# A nanobody against an Acinetobacter kinase

Target, a kinase from Acinetobacter: MNFHINPDHYLQTAQGRIFSEASNRLAWQKCYADLQHYLSSSSAIRCIYLLVGAQGSGKTSWVKHKMQVQTDCIFFDAILVKKSERMPILQYAQQFDIPCVAVCLMTPLQQCLERNRQRPTDEIVNTAALRNVYHAYEQPTLDEGFTDILFITPELNVQ

Starting nanobody, numbered sequentially along its chain: EVQLVESGGGLVQAGGSLRLFCAASGFTSEIALTAWLRQAPGKRREWVAYINILDYTDYADSVRDRFTISRDNAKNTVSLQMNSLKPEDTAIYFCAAQAPGEVFSLSNPDSYSHWGQGTQVTVSS

A model of the two together, with the target as the first chain:
Amino acid sequence: MNFHINPDHYLQTAQGRIFSEASNRLAWQKCYADLQHYLSSSSAIRCIYLLVGAQGSGKTSWVKHKMQVQTDCIFFDAILVKKSERMPILQYAQQFDIPCVAVCLMTPLQQCLERNRQRPTDEIVNTAALRNVYHAYEQPTLDEGFTDILFITPELNVQ
Amino acid sequence: EVQLVESGGGLVQAGGSLRLFCAASGFTSEIALTAWLRQAPGKRREWVAYINILDYTDYADSVRDRFTISRDNAKNTVSLQMNSLKPEDTAIYFCAAQAPGEVFSLSNPDSYSHWGQGTQVTVSS
Repeated sequence: MNFHINPDHYLQTAQGRIFSEASNRLAWQKCYADLQHYLSSSSAIRCIYLLVGAQGSGKTSWVKHKMQVQTDCIFFDAILVKKSERMPILQYAQQFDIPCVAVCLMTPLQQCLERNRQRPTDEIVNTAALRNVYHAYEQPTLDEGFTDILFITPELNVQ
Repeated sequence: EVQLVESGGGLVQAGGSLRLFCAASGFTSEIALTAWLRQAPGKRREWVAYINILDYTDYADSVRDRFTISRDNAKNTVSLQMNSLKPEDTAIYFCAAQAPGEVFSLSNPDSYSHWGQGTQVTVSS
């Protein structure tokens, strides 16, 4: 059984998706609680995939595809571009002796911006915020505690 | 199709330097990441360094601070500057590349879609 952890799962309301500092902080708290719950309540978890990339990079699409061909994994699908943001997840995994794999979405900025523009209106991220996230990227390294790093390159010039 | 050709290998005394070159030809716009790997006698092929399309680089711990990978887009070449060479650096060095739209794993040599034929580096004590 696979688990998909994403803060966006906690940001949806009847009036559409919300973006506030308080709601974002609560969504992240729930994501960490989900991670701890899945690790403590399931003996079958084989791996945690940490998705690393800006909005519009293709993280959720990759997760949905991978979940079709993989089982017994946790997919932490969030904005994890900084080492400090990844560290708590790696520390939880270490406590349960579960391997962590970084999944780096190498999508160029221009493509991220275009995909963001095409999102539903209530899900479009501010362009300046997206650029800030993109440029804050700190490449995952094995010395952070990952057992592997996957680089996902976009298909260029498709169609 | 992409073709990769290594050059610059040879015999060098311990403490010396060599610079390896990987020249790419063909549909080089299809290269998203270039890496160097090496295979010492009796050992498995191991990753040495990479440079990706965003110009990020990383190195295996055994060569960190001694080797530098760089790219010259005008010449479609990637180079590996190897300083302070040790006898344990003796190996066949391979250039490998990953095409766009592919998953590349640092720990799995089968993740690379294109390979050169290799160049020998021998470090004498």

Every structure and binding outcome here is a computed prediction, and none has been measured.

## The binder's CDR2 and CDR3 loops

Does threonine in place of Leu54, with valine in place of Pro100, sacrifice the nanobody's binding strength?

Prediction: Yes, strength is sacrificed. In the parent sequence, the best design so far, CDR2's Leu54 rests against target Met106 and CDR3's Pro100 against target Leu156. The variant has no reliable bound arrangement, so damage to these hydrophobic contacts is only a possible explanation.

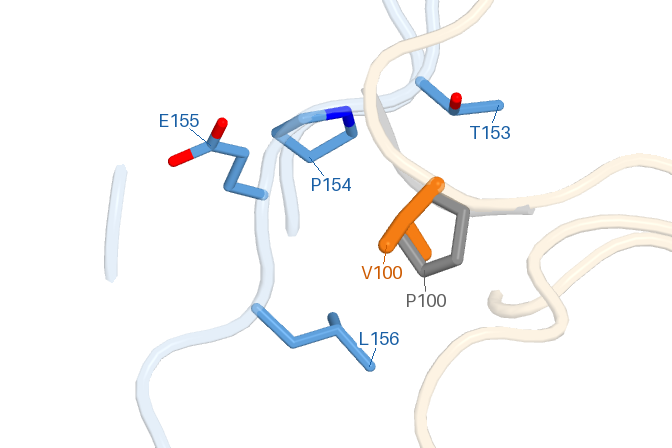
Valine in place of Pro100 near target Thr153 to Leu156, with the old side chain gray, the new one orange and target residues blue. The close-ups each come from a single predicted structure, whose polar contacts are dashed; the discussion ignores those that don't recur across predictions.

Does binding rise with glycine in place of both Pro100 and Glu102?

Prediction: No, it stays about flat, and the parent sequence stands. Gly100 only grazes target Leu156, while Gly102 still hydrogen-bonds to target Thr153. That bonding uses the binder's backbone, which may make the glutamate side chain dispensable.

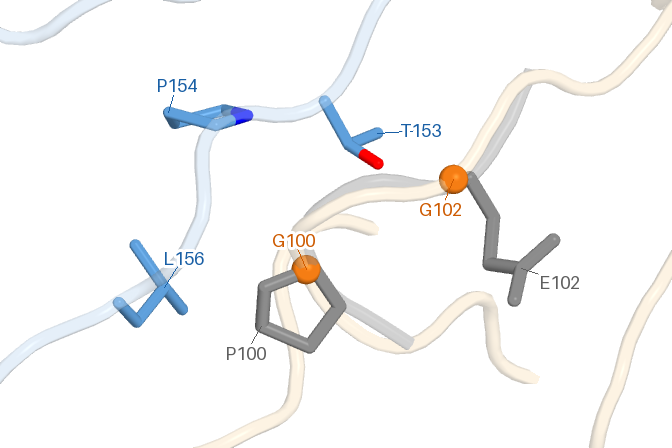
Glycines in place of Pro100 and Glu102, beside target Thr153, Pro154 and Leu156.

Does the variant with tyrosine in place of both Asn52 and Gly101 gain or lose affinity?

Prediction: It loses affinity. In the parent sequence, Asn52 touches target Met106 and hydrogen-bonds to target Gln139, while the Gly101 backbone bonds to target Thr153 and Pro154. Large rings might crowd either site, but the variant cannot be placed dependably enough to tell.

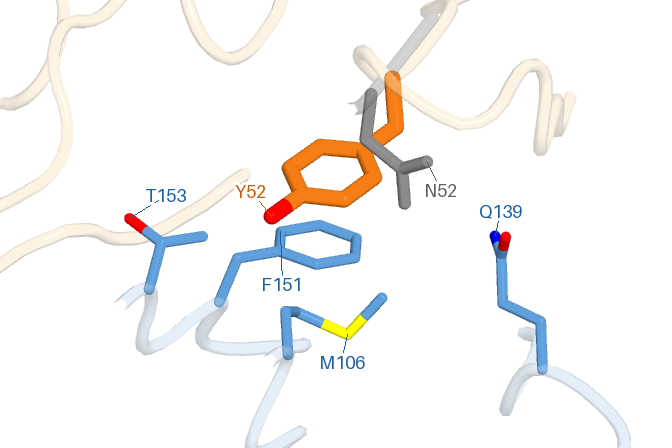
Tyrosine in place of Asn52, among target Met106, Gln139, Phe151 and Thr153.

## Around target Asp148

Do arginine in place of Tyr56, glycine in place of Glu102 and threonine in place of Ser107 compromise binding?

Prediction: No, the variant roughly matches the parent sequence, which stays. Arg56 keeps the tyrosine's contact with target Tyr137 but not with Gln139. Gly102 preserves backbone bonding to target Thr153, and Thr107 retains serine's hydrogen bonds to target Asp148 while adding some packing there.

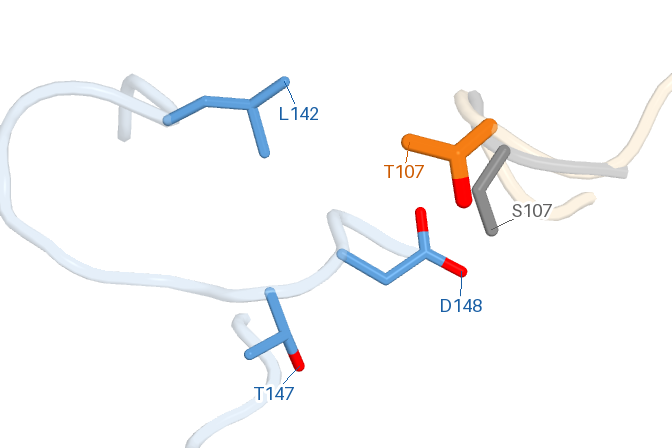
Threonine in place of Ser107, near target Leu142, Thr147 and Asp148.

With phenylalanine in place of Ile53, arginine in place of Tyr56 and valine in place of Ser107, is binding tightened or loosened?

Prediction: Tightened, by the look of it, and all three edits enter the parent sequence. Where Ile53 only brushes target Met106, Phe53 lies against the target's Met106, Pro108 and Pro154, a nonpolar patch suited to an aromatic ring. Val107 trades a side-chain hydrogen bond for packing against target Leu142 and Asp148, and Arg56 stays on target Tyr137. The added packing plausibly outweighs the losses, which include Asn52's bond to target Gln139 and Val103's contact with target Leu150.

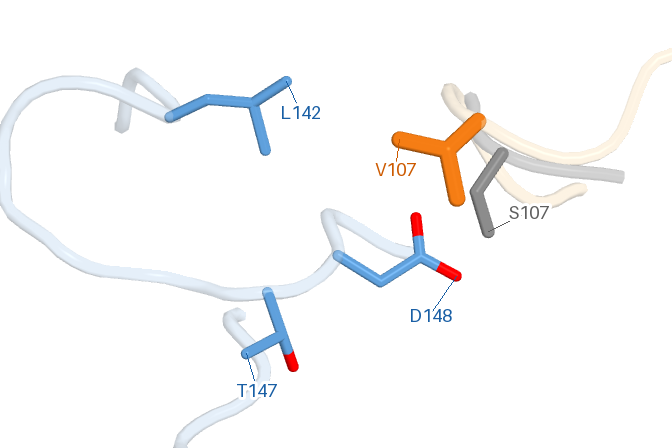
Valine in place of Ser107, near target Leu142, Thr147 and Asp148.

Does glutamine in place of Gly101, with arginine in place of Val107, sacrifice binding strength?

Prediction: Yes, a great deal of it. No trustworthy complex emerges to show why. Glycine may permit the backbone shape that bonds to target Thr153 and Pro154, and a long, charged arginine may fit poorly against target Leu142, despite the target's acidic Asp148 nearby.

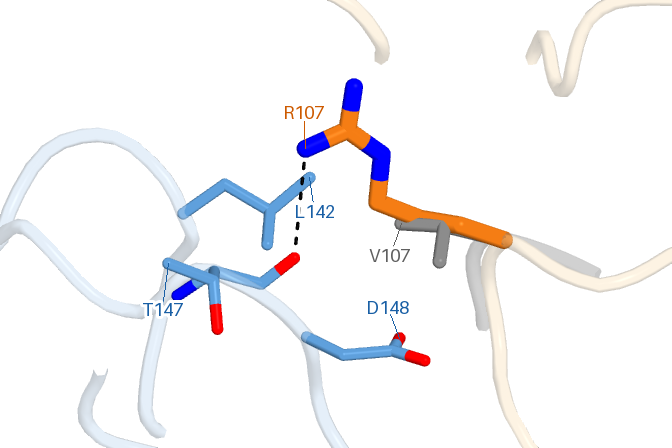
Arginine in place of Val107, near target Leu142, Thr147 and Asp148.

## Target Gln139 and the strand around Phe151

Does binding rise with threonine in place of Asp58 and isoleucine in place of Val103?

Prediction: No, it falls. Binder position 58 hardly meets the target either way, and Ile103 sits against target Ile152 as valine does. Arg56 even gains a hydrogen bond to the backbone of target Tyr134, so the contacts do not explain the decline.

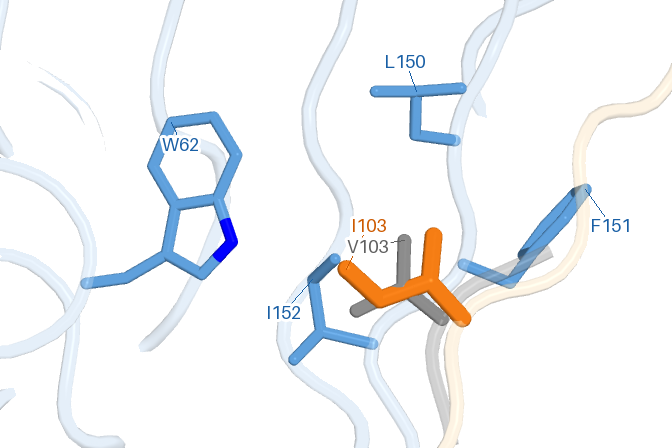
Isoleucine in place of Val103, with target Trp62, Leu150, Phe151 and Ile152.

Does the variant with threonine in place of Asn52 and serine in place of Glu102 gain or lose affinity?

Prediction: It gains affinity and becomes the parent sequence. Thr52 still touches target Met106, and Ser102 keeps the same backbone bonds to target Thr153. These unchanged contacts offer no clear reason for the gain, and neither edit can take sole credit.

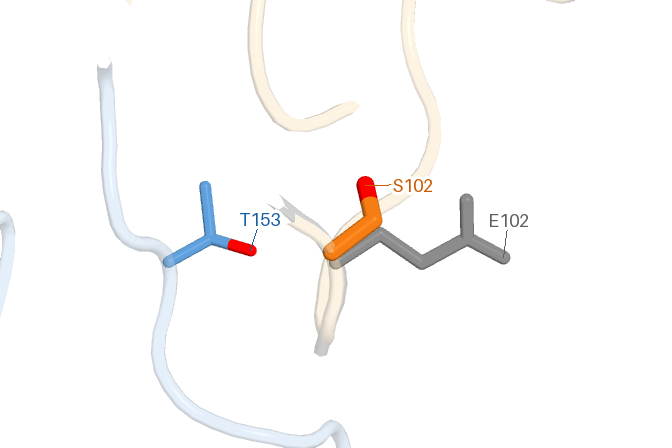
Serine in place of Glu102, beside target Thr153.

Do arginine in place of Tyr50 and alanine in place of Pro100 compromise binding relative to the parent sequence?

Prediction: Yes, severely. Tyr50 packs against target Gln139 and Phe151 and hydrogen-bonds to the glutamine, whereas Arg50 keeps only the Phe151 contact. The binder's Leu33 and Leu106 also come off that ring, though its Asp58 picks up a bond to target Gln139. Since Ala100 still reaches target Leu156, losing the tyrosine seems the likelier cause.

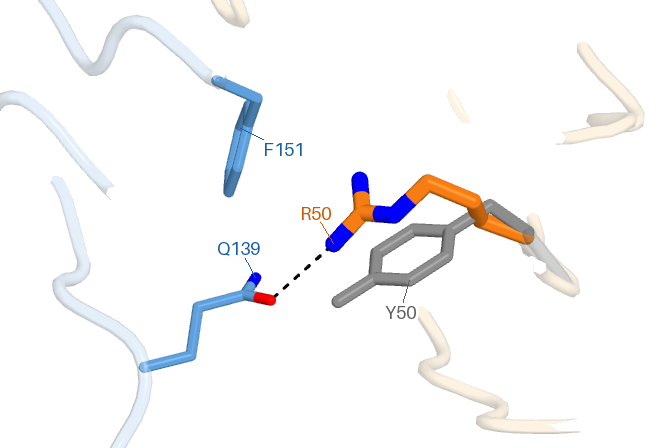
Arginine in place of Tyr50 near target Gln139 and Phe151, with the old binder overlaid on the new pose.

With tyrosine in place of Arg56 and threonine in place of Val107, is binding tightened or loosened?

Prediction: Loosened, it appears. Tyr56 regains target Gln139 and Thr107 adds a hydrogen bond to target Asp148, but valine's contact with target Leu142 disappears, as does Phe53's with target Pro154. Nonpolar packing may be worth more here than the extra bond, although this step does not separate the edits.

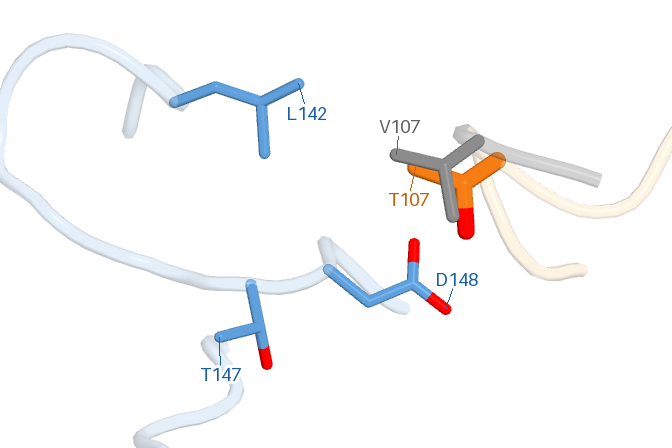
Threonine in place of Val107, near target Leu142, Thr147 and Asp148.

Do tyrosine in place of Ser29, proline in place of Thr52 and tyrosine in place of Phe104 sacrifice binding strength?

Prediction: Yes, heavily. Tyr29 in CDR1 finds no lasting partner, Pro52 leaves target Met106, and Tyr104 holds target Phe151 as phenylalanine does. Some contacts form elsewhere, but the binder's Ala32, Tyr50 and Phe53 lose packing against target Thr153, Gln139 and Pro108, respectively. Proline's rigid backbone may be distorting CDR2.

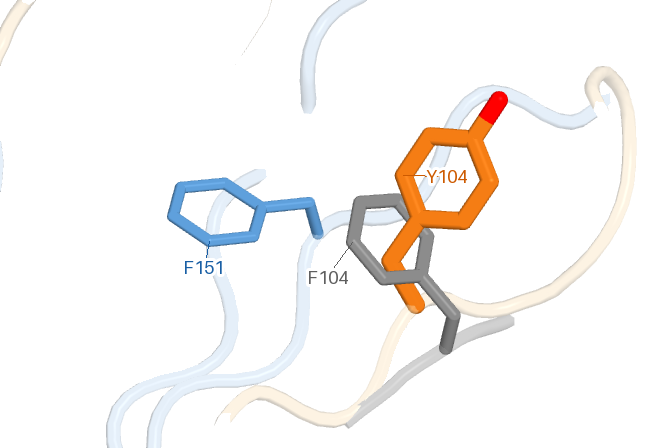
Tyrosine in place of Phe104, beside target Phe151.

Does binding rise with tyrosine in place of both Leu54 and Ser102, and valine in place of Ser105?

Prediction: No, it falls steeply, and the variant's position on the target is uncertain. Valine lacks the hydroxyl through which Ser105 bonds to target Asp148, and the tyrosines might be too bulky beside target Met106 and Thr153. Any of the three could be responsible.

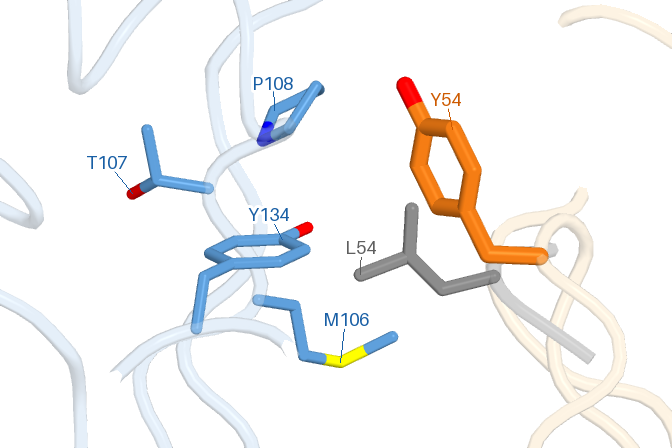
Tyrosine in place of Leu54 near target Met106, Thr107, Pro108 and Tyr134, with the variant overlaid on the earlier design's pose.

## The target loop from Thr153 and the interface rim

Does the variant with threonine in place of Ala99 and alanine in place of Pro100 gain or lose affinity?

Prediction: It gains a great deal, and both edits carry forward. Ala99 scarcely reaches target Thr153, but Thr99 bonds to it through the binder's backbone, and Ser102 adds a side-chain bond to the same residue. Ala100 covers target Glu155 as well as Leu156. Together, the edits may let CDR3 settle more closely along this loop. The same alanine accompanies a large predicted loss when paired with Arg50, so its context matters.

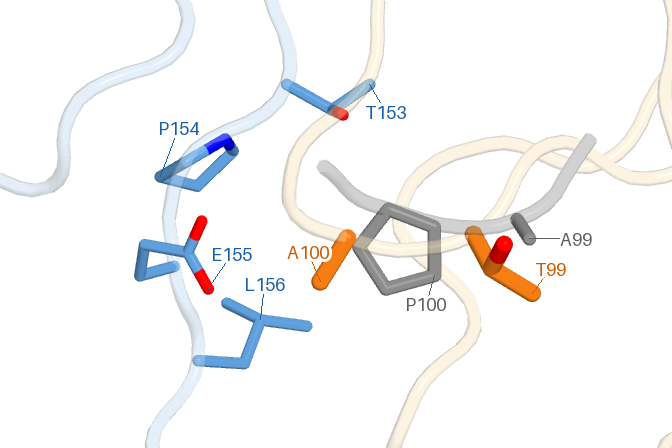
Threonine in place of Ala99 and alanine in place of Pro100, along target Thr153 to Leu156.

Do arginine in place of Glu30 and aspartate in place of Ser113 compromise binding?

Prediction: Yes, they do. Glu30 only skims target Leu156, while Arg30 reaches target Val158, and binder position 113 makes no consistent contact either way. Leu54 gains packing against target Met106, but Ser102's side-chain bond and Phe104's packing at target Thr153 both disappear, perhaps costing more than the new contacts supply.

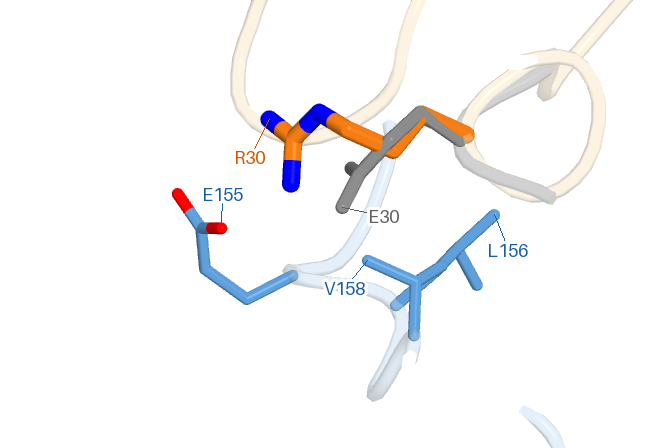
Arginine in place of Glu30, near target Glu155, Leu156 and Val158.

With glycine in place of both Asp55 and Asp58, and asparagine in place of Gln98, is binding tightened or loosened?

Prediction: Seemingly tightened, and this variant becomes the parent sequence. None of the new residues holds the target steadily, and Asp58's contact with target Thr141 is gone. However, the binder's framework Arg64 forms a salt bridge with target Asp143, and Leu54 settles against target Met106. The benefit is presumably indirect, perhaps from a more flexible or less negatively charged CDR2.

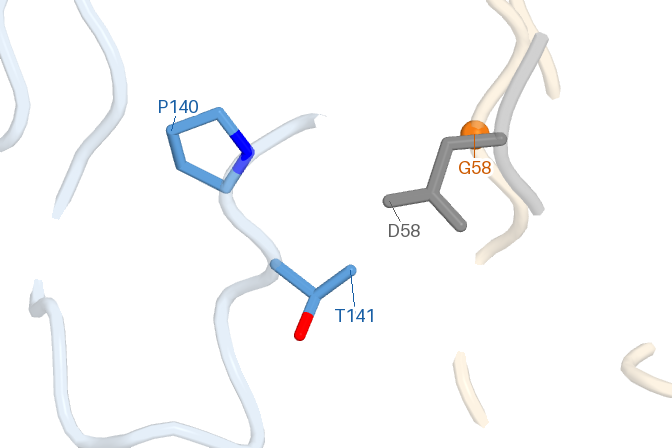
Glycine in place of Asp58, beside target Pro140 and Thr141.

## Around target Leu142 and Phe151

Do leucine in place of Tyr50, serine in place of Thr57 and threonine in place of Leu106 sacrifice binding strength?

Prediction: Yes, by a wide margin. Leu50 keeps target Phe151 but cannot make tyrosine's hydrogen bond to target Gln139. The smaller, polar Thr106 adds a bond to target Ile149 but loses target Leu142 and Asp148, while Ser57 remains peripheral. Phe53 also leaves target Met106. As in the Arg50 step, Leu33 parts from target Phe151, suggesting that Tyr50 helps organize this cluster.

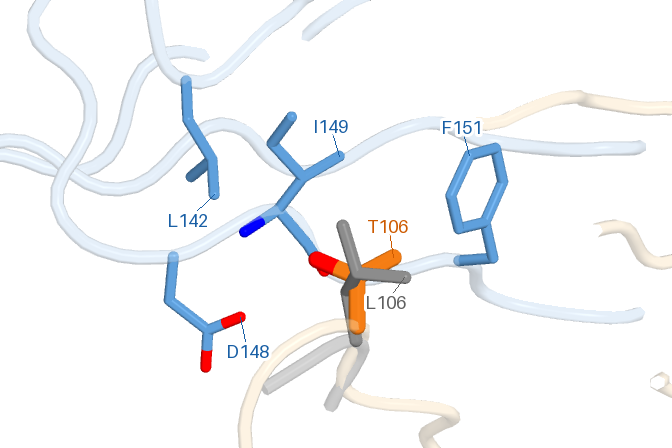
Threonine in place of Leu106, among target Leu142, Asp148, Ile149 and Phe151.

Does binding rise with aspartate in place of Glu30, isoleucine in place of Phe53 and phenylalanine in place of Val107?

Prediction: No, it falls sharply. Ile53 keeps none of the ring's contacts with target Met106, Pro108, Pro154 and Leu156. Phe107 leaves target Asp148 for target Leu142, apparently displacing the binder's Trp47 and Leu106 there, and Arg64's salt bridge breaks. Asp30 stays marginal, so the other two edits are the likelier causes.

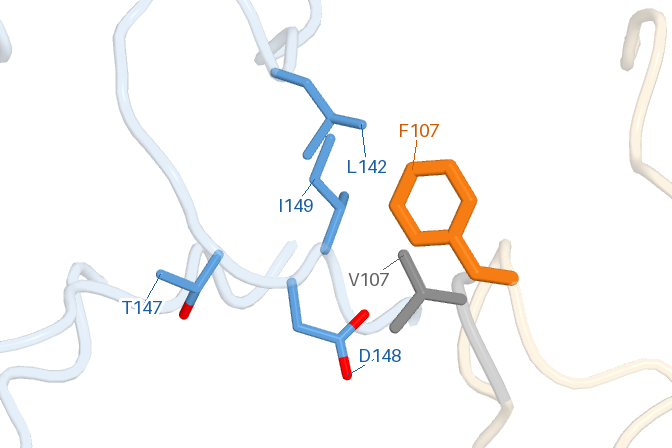
Phenylalanine in place of Val107, near target Leu142, Thr147, Asp148 and Ile149.

Does the variant with arginine in place of Ala100 and leucine in place of Phe104 gain or lose affinity?

Prediction: Neither; affinity is about unchanged, and the parent sequence stays. Arg100 gives up target Leu156, Thr99 loses its bond to target Thr153, and Leu106 leaves target Leu142. Leu104 preserves the backbone bond and packing with target Phe151, which Thr52 now also touches, possibly compensating.

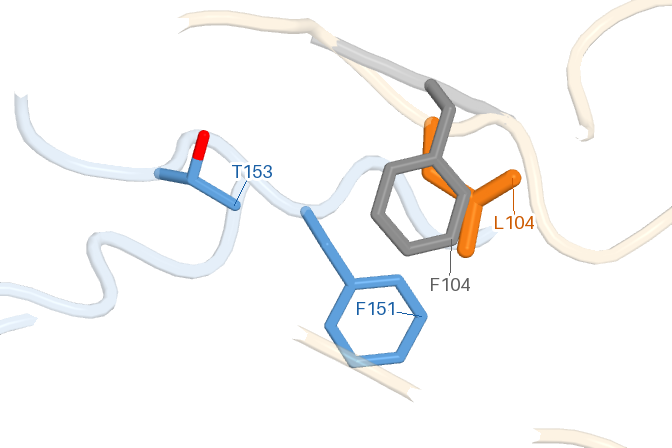
Leucine in place of Phe104, beside target Phe151 and Thr153.

## The whole interface

The best design overall, predicted to bind far better than the start: EVQLVESGGGLVQAGGSLRLFCAASGFTSEIALTAWLRQAPGKRREWVAYITFLGRTGYADSVRDRFTISRDNAKNTVSLQMNSLKPEDTAIYFCAANTAGSVFSLVNPDSYSHWGQGTQVTVSS

It carries Thr52, Phe53, Gly55, Arg56, Gly58, Asn98, Thr99, Ala100, Ser102 and Val107, and its interface is modelled with confidence.

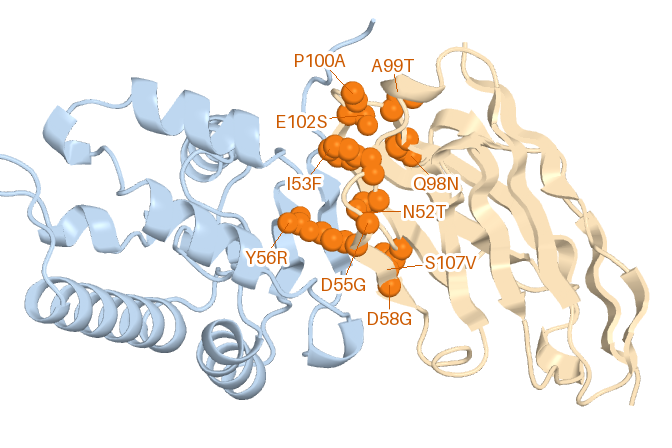
The final complex, with the target pale blue, the binder pale orange and side chains that differ from the start as orange spheres.

The predictions favor a CDR3 whose backbone hydrogen-bonds along the target from Asp148 to Pro154. Small binder residues suit the end near target Thr153: threonine at 99 paired with alanine at 100, glycine at 101 and serine at 102, though 100 and 102 tolerate some variety. Along the target strand, the binder's favored residues are hydrophobic, with valine at 103, phenylalanine or perhaps leucine at 104, leucine at 106 and a compact valine at 107. Among them, Ser105 offers a hydroxyl to target Asp148.

In CDR2, the predictions favor Tyr50 spanning target Gln139 and Phe151, an aromatic ring at 53 on the target's methionine and proline patch, Thr52 and Leu54 against target Met106, and Arg56 on target Tyr137. Glycines at 55 and 58 accompany a framework salt bridge to target Asp143.

They disfavor replacing the binder's Tyr50, Leu54 or Gly101, removing the ring at 53, and putting tyrosine or proline at 52 or a large side chain at 107. Because every step combines edits, each of these preferences remains an inference.